Engineer: How does an antibody grip a surface where aromatic rings sit among charged and polar side chains, covering the rings without leaving their neighbours unpaired? The target is a DUF4123 domain-containing protein from Xanthomonadaceae.

Target sequence: MHRYVLVDCAVRRDAANTLRFYAEDLPHRSLFLGRPEQAHADAGPWLVQVDTTTTLHGWLNALDGTCVPCVSYLASPLAFEPVFAHLQSMLAMALPDGSSALLRFYDPRVMQRLRHVLSAAQLDGLTSPFTEWHTCLGRLTNAH

Starting antibody Fv: VH: QITLKESGPTLVKPTQTLTLTCTFSGFSRDTIAIFDSWIRQPPGKALEWLASILSGDKKHYNPSLKSRLTVTKDTSKNQVVLTMTNMDPVDTATYYCARRKGPFPEYWGQGTLVTVSS VL: DIQMTQSPSSLSTSVGDRVTITCRASQDIYGGLAWYQQKPGKAPKLLIYDVTKLNSGVASRFSGSGSGTDFTFTISSLQPEDVATYFCQQEFLLRLTFGQGTKLEIK

Predicted structure:
């Protein structure tokens, strides 16, 4: 079982630089890499693998305690690359009119609302690789 | 071979400003290091962290000394510079520069003793 | 800010003995703890980082353990060259604090 954090670096100007510092020896990558949003990667979502206690946890605890929740805690049997590929693929959601929208599941406030807006199939598609997905706002369930 | 060397005056008078330079060799300038740091040790006492400079020129200071400290980086010279204003005899210490990857100083200079005489 | 309380302040023991030094942080530091050796007139030498990880080139008789706020440094079998001052160092939110040190001597 592997543990991951998904960090919304939009909450502070230099959050991505500080994340890279603490995650230097951990697998980590911006979900915006190689996407249209890449120019804003430093203000976007980052995935970090955190199988063991690290100094990153102290910073994340302090960051999440600011004005805006920004950390999601995930658990999965999958390795970093499959988890990253899955989450990156879920950033775009097709709308009924044929357009695409950015699905901001990496924002804990948005994710809390998505479980009431998404169909059961959509929510399962987003969360199925994970045995745990929780934030300071609560744990996600398959209940809709 | 990785080395750090502190340079600057070894004797200053009270109220003067201290300027110390740390010169790095054998390091890649592209590494993500947060602890290009200044640390001092008064004779017979514990080490005290003064300041750090992070990649992207982000600076962090010991809150008790923040008003007296400035740290800068000159990437063209592989140098980090500390300025400490209003020196006092209690500031007599060996001053170290240190560099690391992650949260812990790994490479240290030999240190330079700065004496503040009244 | 975070206080580091190190004990004992000094220790005198015999070659071959097990040495134990402790540090306590005033709050959880999330494993941001290292141990250093310092000999007179020399810069500190990093021995243990991330609580338990041995730095490159450091002898295997040195070890670290602990979690939360309570941390322990151990020398399994003291050698003559281990006479030095040992201290812990914490990092939390990009700030560093050092323990007061333990002066280790041989009887």
């Amino acid at each position: 079982m592997h543990r991951y954090v998904l960090v919304d670096c939009a909450v502070r100007r230099d959050a991505a630089n500080t994340l890279r510092f603490y995650a230097e020896d951990l697998p980590h990558r911006s979900l915006f890499l190689g996407r249209p949003e890449q120019a804003h990667a430093d203000a976007g979502p980052w995935l970090v693998q955190v199988d063991t206690t690290t100094t990153l946890h102290g910073w994340l605890n302090a960051l999440d305690g600011t004005c805006v929740p920004c950390v999601s805690y995930l658990a999965s049997p999958l390795a970093f690359e499959p988890v990253f590929a899955h989450l990156q693929s879920m950033l775009a959601m097709a709308l009924p009119d044929g357009s695409s929208a950015l699905l901001r599941f990496y924002d804990p406030r948005v994710m809390q609302r998505l479980r009431h807006v998404l169909s059961a199939a959509q929510l399962d598609g987003l969360t199925s690789p994970f045995t745990e997905w929780h934030t300071c706002l609560g744990r996600l369930t398959n209940a809709h | 071979q990785i080395t750090l060397k502190e340079s600057g005056p070894t004797l200053v008078k009270p109220t003067q400003t201290l300027t110390l330079t740390c010169t790095f060799s054998g390091f890649s300038r592209d590494t993500i290091a947060i602890f290009d740091s200044w640390i001092r040790q008064p004779p017979g006492k514990a080490l005290e962290w003064l300041a750090s400079i992070l990649s992207g020129d982000k600076k962090h200071y010991n809150p008790s000394l923040k008003s007296r400290l400035t740290v800068t980086k000159d990437t063209s010279k592989n140098q980090v510079v500390l300025t400490m204003t209003n020196m006092d005899p209690v500031d007599t210490a060996t001053y170290y520069c240190a560099r690391r990857k992650g949260p812990f100083p790994e490479y240290w200079g030999q240190g330079t003793l700065v004496t503040v005489s009244s | 800010d975070i206080q580091m309380t190190q004990s004992p302040s000094s220790l005198s023991t015999s070659v071959g003995d097990r040495v134990t030094i402790t540090c306590r942080a005033s709050q959880d530091i999330y494993g941001g703890l290292a141990w250093y050796q310092q000999k007179p007139g020399k810069a500190p030498k990093l021995l243990i980082y991330d609580v338990t990880k041995l730095n490159s080139g450091v002898a295997s008789r040195f070890s670290g353990s602990g979690s939360g706020t309570d941390f322990t440094f151990t020398i399994s079998s003291l050698q003559p060259e281990d006479v030095a001052t040992y201290f812990c160092q914490q990092e939390f939110l990009l700030r560093l604090t050092f323990g007061q040190g333990t002066k280790l001597e041989i009887k």

Analyst: All structures and binding outcomes here are computed rather than measured. H: and L: mark the antibody's heavy and light chains, and target residues have no prefix. Numbering is sequential along each chain.

Engineer: What comes of H:isoleucine 34 to leucine with H:lysine 58 to asparagine?

Analyst: The start has no reliable pose, so its contacts are unknown. This candidate ranks better and becomes the baseline. In CDR-H2, H:Asn58 hydrogen-bonds to Asp14 and Thr18, while H:Leu34 in CDR-H1 makes no lasting contact. Those bonds may explain the gain, but neither mutation is isolated.

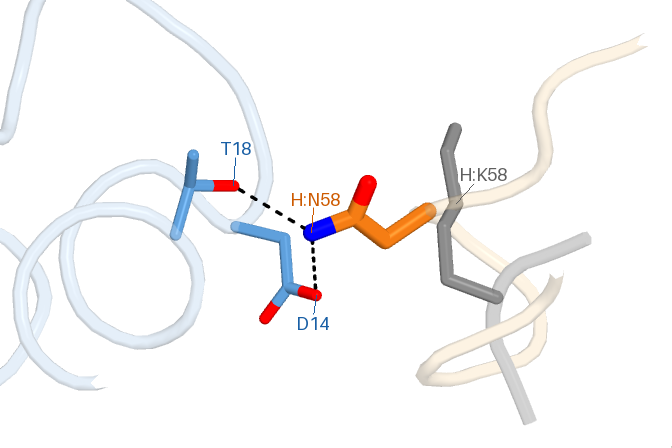
H:lysine 58 to asparagine beside Asp14 and Thr18, with the old side chain gray, the new orange and target residues blue. Dashes in these pictures mark polar contacts in a single prediction; the description keeps to bonds found in a majority of the models.

Engineer: And L:leucine 94 to phenylalanine, in CDR-L3?

Analyst: The leucine lies against Thr18, Phe21 and Tyr22, its backbone hydrogen-bonded to Tyr22. The predicted loss is large. No dependable pose remains, perhaps because the rigid ring cannot fit against this helix.

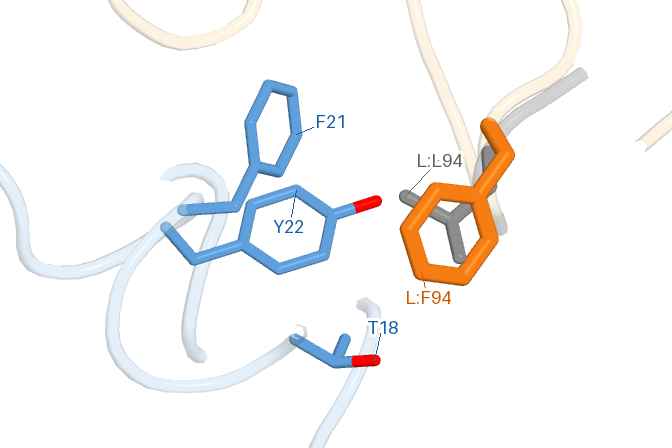
L:leucine 94 to phenylalanine, with Thr18, Phe21 and Tyr22.

Engineer: How about H:leucine 54 to histidine with H:asparagine 58 to glutamine?

Analyst: In CDR-H2, H:Leu54 rests on Asn17, and H:Asn58 bonds to Asp14 and Thr18. The pair ranks far worse and cannot be placed reliably. Histidine may pack poorly, or the longer amide may overshoot its partners.

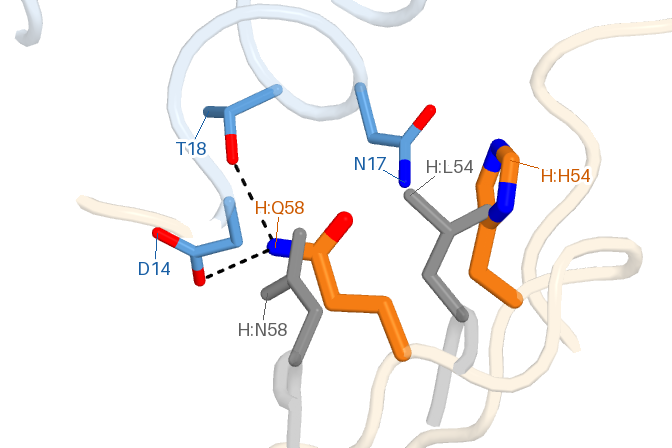
H:leucine 54 to histidine and H:asparagine 58 to glutamine, with Asp14, Asn17 and Thr18.

Engineer: What about H:serine 55 to tyrosine with L:glycine 31 to histidine?

Analyst: H:Ser55 hydrogen-bonds to Asp14, and L:Gly31 in CDR-L1 grazes Thr55. The ranking is essentially unchanged, so the baseline stays. The H:Tyr55 backbone bonds to Asn17, and L:His31 brushes Thr53 and Thr55. Added packing elsewhere on Phe21 and Trp59 may offset lost bonds to Asp14.

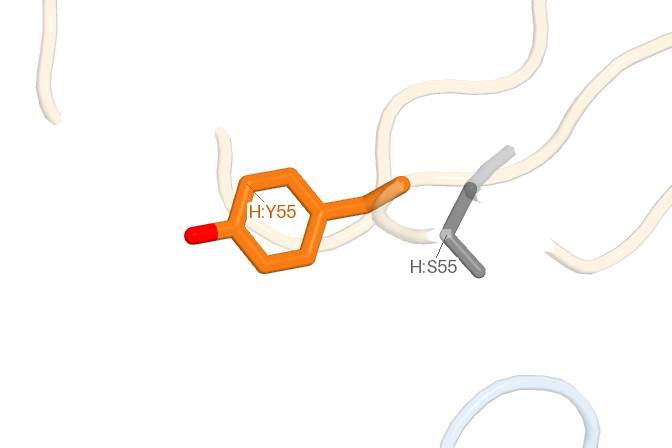
H:serine 55 to tyrosine, with no target residue near enough to draw.

Engineer: And H:phenylalanine 35 to valine with H:aspartate 57 to valine?

Analyst: H:Phe35 contacts Phe21, and H:Asp57 contacts Arg13. This is a far better predicted binder and the new baseline. H:Val35 still meets Phe21, H:Val57 lies against Arg13 and Asp14, and the L:Leu93 backbone gains a bond to Tyr22. Less crowding at Phe21 or less negative charge near Asp14 could be responsible.

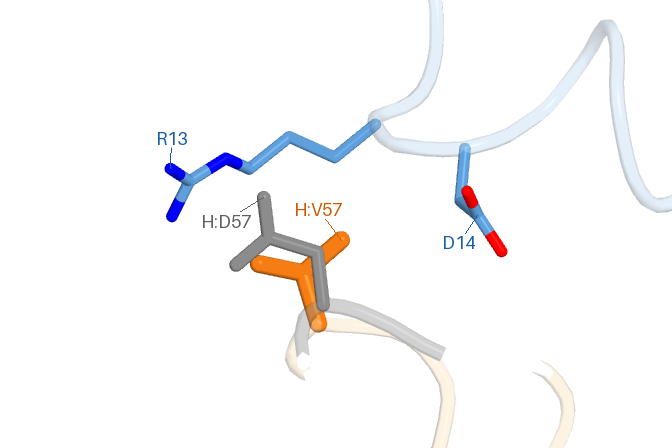
H:aspartate 57 to valine, with Arg13 and Asp14.

Engineer: What of H:leucine 54 to glutamine with H:asparagine 58 to glutamine?

Analyst: H:Leu54 now covers Asn17 and Thr18, while H:Asn58 bonds to Asp14 and Thr18. Binding is predicted to weaken sharply, with no settled pose. Both candidates containing H:Gln58 fare badly, but both also lose H:Leu54, so either position could be the cause.

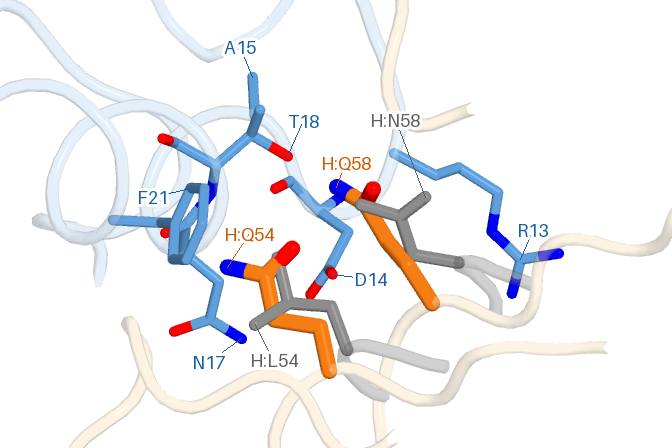
H:leucine 54 to glutamine and H:asparagine 58 to glutamine, overlaid near Asp14, Asn17 and Thr18.

Engineer: How does H:proline 103 to histidine fare with L:leucine 94 to isoleucine?

Analyst: H:Pro103 in CDR-H3 skims Phe21, Glu24 and Asp25, and L:Leu94 sits against Phe21 and Tyr22. The candidate ranks worse. L:Ile94 keeps those contacts, and H:His103 reaches both rings and bonds to Thr55. However, H:Ala33, H:Leu54 and H:Lys101 lose packing on Phe21, Thr18 and Glu24 respectively, which may outweigh the additions.

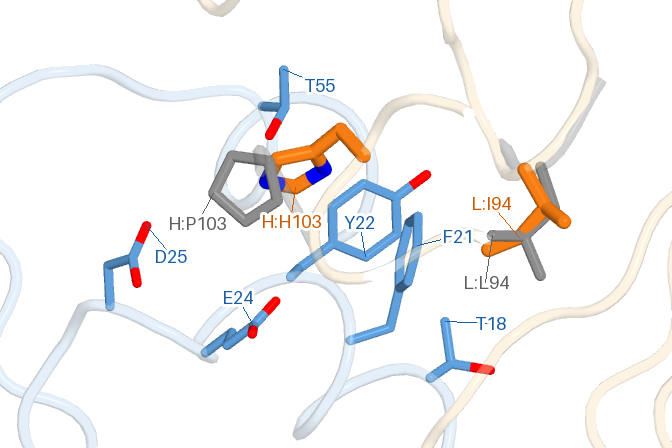
H:proline 103 to histidine and L:leucine 94 to isoleucine, with Phe21, Tyr22 and Thr55.

Engineer: And H:arginine 100 to phenylalanine with L:tyrosine 30 to arginine?

Analyst: H:Arg100 leans on Phe21. L:Tyr30 lies over His57 and Gly58, hydrogen-bonds to Asn61 and pairs backbones with Thr55. The result is a much poorer predicted binder, with no trustworthy pose. Losing the tyrosine's flat, hydrogen-bonding side chain is a plausible cause, though the heavy-chain mutation may also matter.

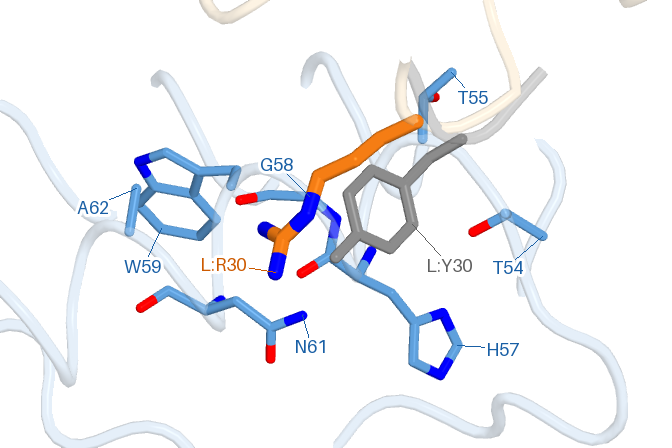
L:tyrosine 30 to arginine, overlaid near Thr55, His57, Gly58 and Asn61.

Engineer: What does H:proline 103 to arginine do?

Analyst: The proline only brushes Phe21, Glu24 and Asp25. Replacing it ranks far worse. H:Arg103 meets Thr55, while H:Leu54 loses its packing on Thr18 and H:Lys101 on Glu24, suggesting that the long side chain or freer backbone shifts the interface.

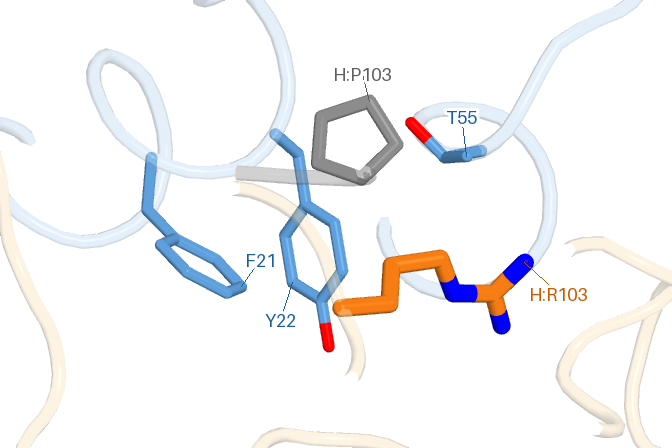
H:proline 103 to arginine, with Phe21, Tyr22 and Thr55.

Engineer: And H:alanine 33 to glycine, in CDR-H1?

Analyst: The alanine nestles against Arg20 and Phe21. This is a predicted loss. H:Gly33 hardly reaches Phe21, so the methyl group probably fills useful space.

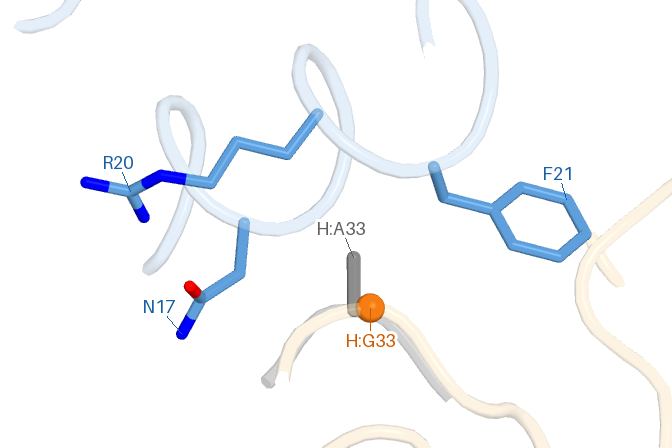
H:alanine 33 to glycine, with Asn17, Arg20 and Phe21.

Engineer: How about H:phenylalanine 104 to lysine, in CDR-H3?

Analyst: The ring rests against Glu24. The mutation is predicted to strengthen binding and joins the baseline. H:Lys104 only grazes Glu24 and Asp25, so direct contacts explain little. A positive charge may simply suit this acidic loop better.

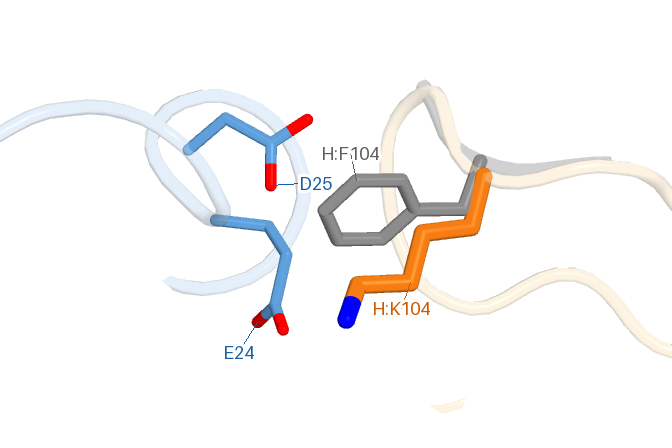
H:phenylalanine 104 to lysine, with Glu24 and Asp25.

Engineer: What about H:proline 103 to arginine on this baseline?

Analyst: Here the proline sits against Asp25. The candidate ranks about level, and proline stays. H:Arg103 forms a salt bridge with Asp25 and contacts Thr54. Since the same mutation is costly beside H:Phe104, its neighbour probably influences where the arginine can settle.

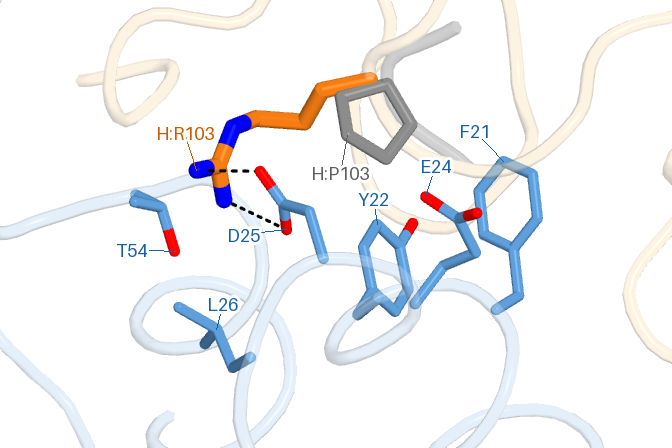
H:proline 103 to arginine, with Glu24, Asp25 and Thr54.

Engineer: And H:serine 55 to asparagine with L:glycine 32 to leucine?

Analyst: H:Ser55 bonds to Asp14, and L:Gly32 lightly touches Thr55. A large predicted loss follows, leaving the pose uncertain. Asparagine may spoil the bond's geometry, or leucine may lack room.

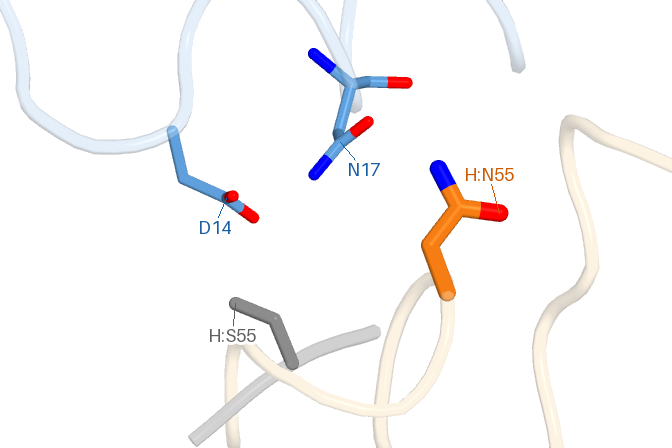
H:serine 55 to asparagine, overlaid near Asp14 and Asn17.

Engineer: What comes of H:valine 35 to tryptophan?

Analyst: The valine contacts Phe21. Tryptophan ranks far worse. It still meets Phe21, but L:Glu91 loses its hydrogen bond and packing with Tyr22, and H:Leu54 leaves Thr18. The bulky ring probably pushes these contacts apart.

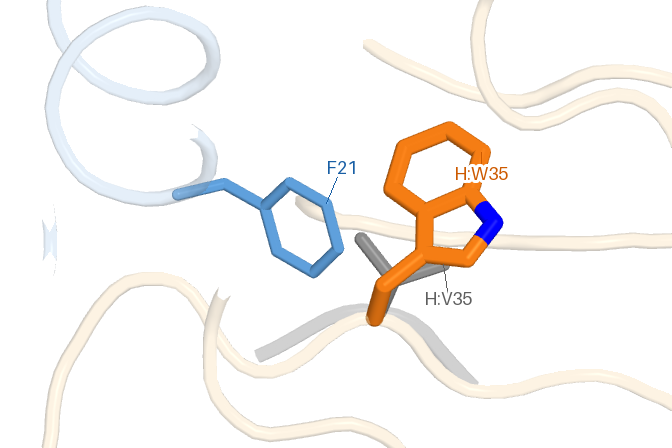
H:valine 35 to tryptophan, with Phe21.

Engineer: And H:leucine 54 to lysine with H:arginine 100 to leucine?

Analyst: H:Leu54 covers Asn17 and Thr18, and H:Arg100 touches Phe21. Predicted binding weakens greatly, and no convincing pose emerges. Lysine may put charge where nonpolar packing is needed, but neither position is ever mutated alone.

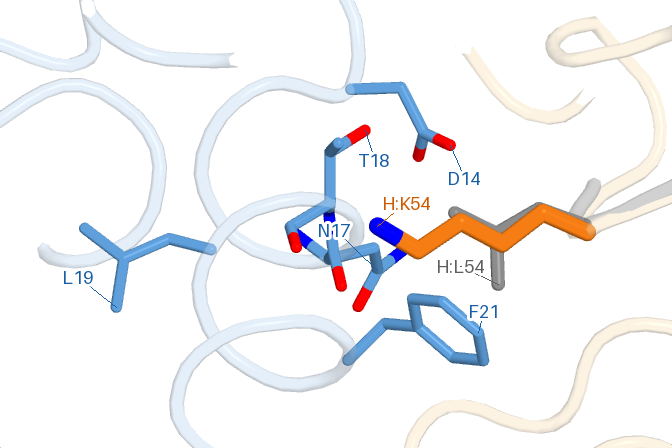
H:leucine 54 to lysine, overlaid near Asn17, Thr18 and Phe21.

Engineer: Which design ranks best overall?

Analyst: The baseline carrying H:Leu34, H:Val35, H:Val57, H:Asn58 and H:Lys104, with the light chain unchanged. It ranks far better than the start and has a confidently modelled interface.

Final sequence: VH: QITLKESGPTLVKPTQTLTLTCTFSGFSRDTIALVDSWIRQPPGKALEWLASILSGVNKHYNPSLKSRLTVTKDTSKNQVVLTMTNMDPVDTATYYCARRKGPKPEYWGQGTLVTVSS VL: DIQMTQSPSSLSTSVGDRVTITCRASQDIYGGLAWYQQKPGKAPKLLIYDVTKLNSGVASRFSGSGSGTDFTFTISSLQPEDVATYFCQQEFLLRLTFGQGTKLEIK

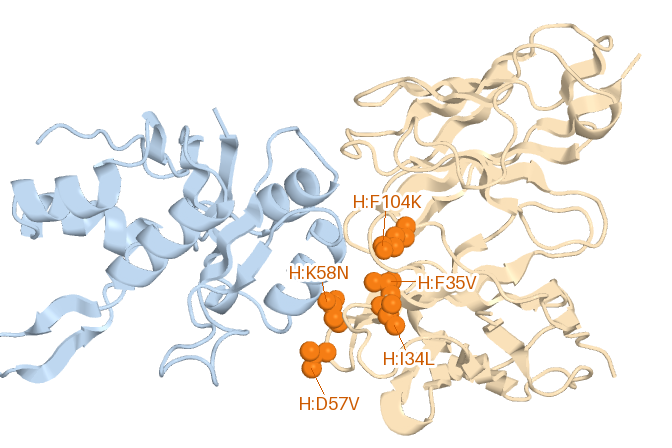
The final complex, with the target pale blue, the binder pale orange and side chains differing from the start as orange spheres.

Engineer: What does this target want from a binder?

Analyst: The predictions favor compact nonpolar side chains around Phe21 and Tyr22: H:Ala33, H:Val35 and L:Leu94, supported by packing from H:Arg100 and a hydrogen bond from L:Glu91. Along Arg13 to Thr18, they favor short hydrogen-bonding groups, H:Ser55 and H:Asn58, beside nonpolar H:Leu54 and H:Val57. On the helix from Thr55 to Ala62, the best model uses aromatic L:Tyr30 and L:Phe92 with aliphatic L:Leu93. Evidence for those two patches comes from modelled contacts and paired mutations, so individual roles are less certain.

Near Glu24 and Asp25, the predictions favor positive charge from H:Lys104 and from H:Lys101, which forms a salt bridge with Glu24, while no tested replacement improves on H:Pro103. They disfavor tryptophan at H:35, phenylalanine at L:94, glycine at H:33, and new contacts that come at the expense of existing packing.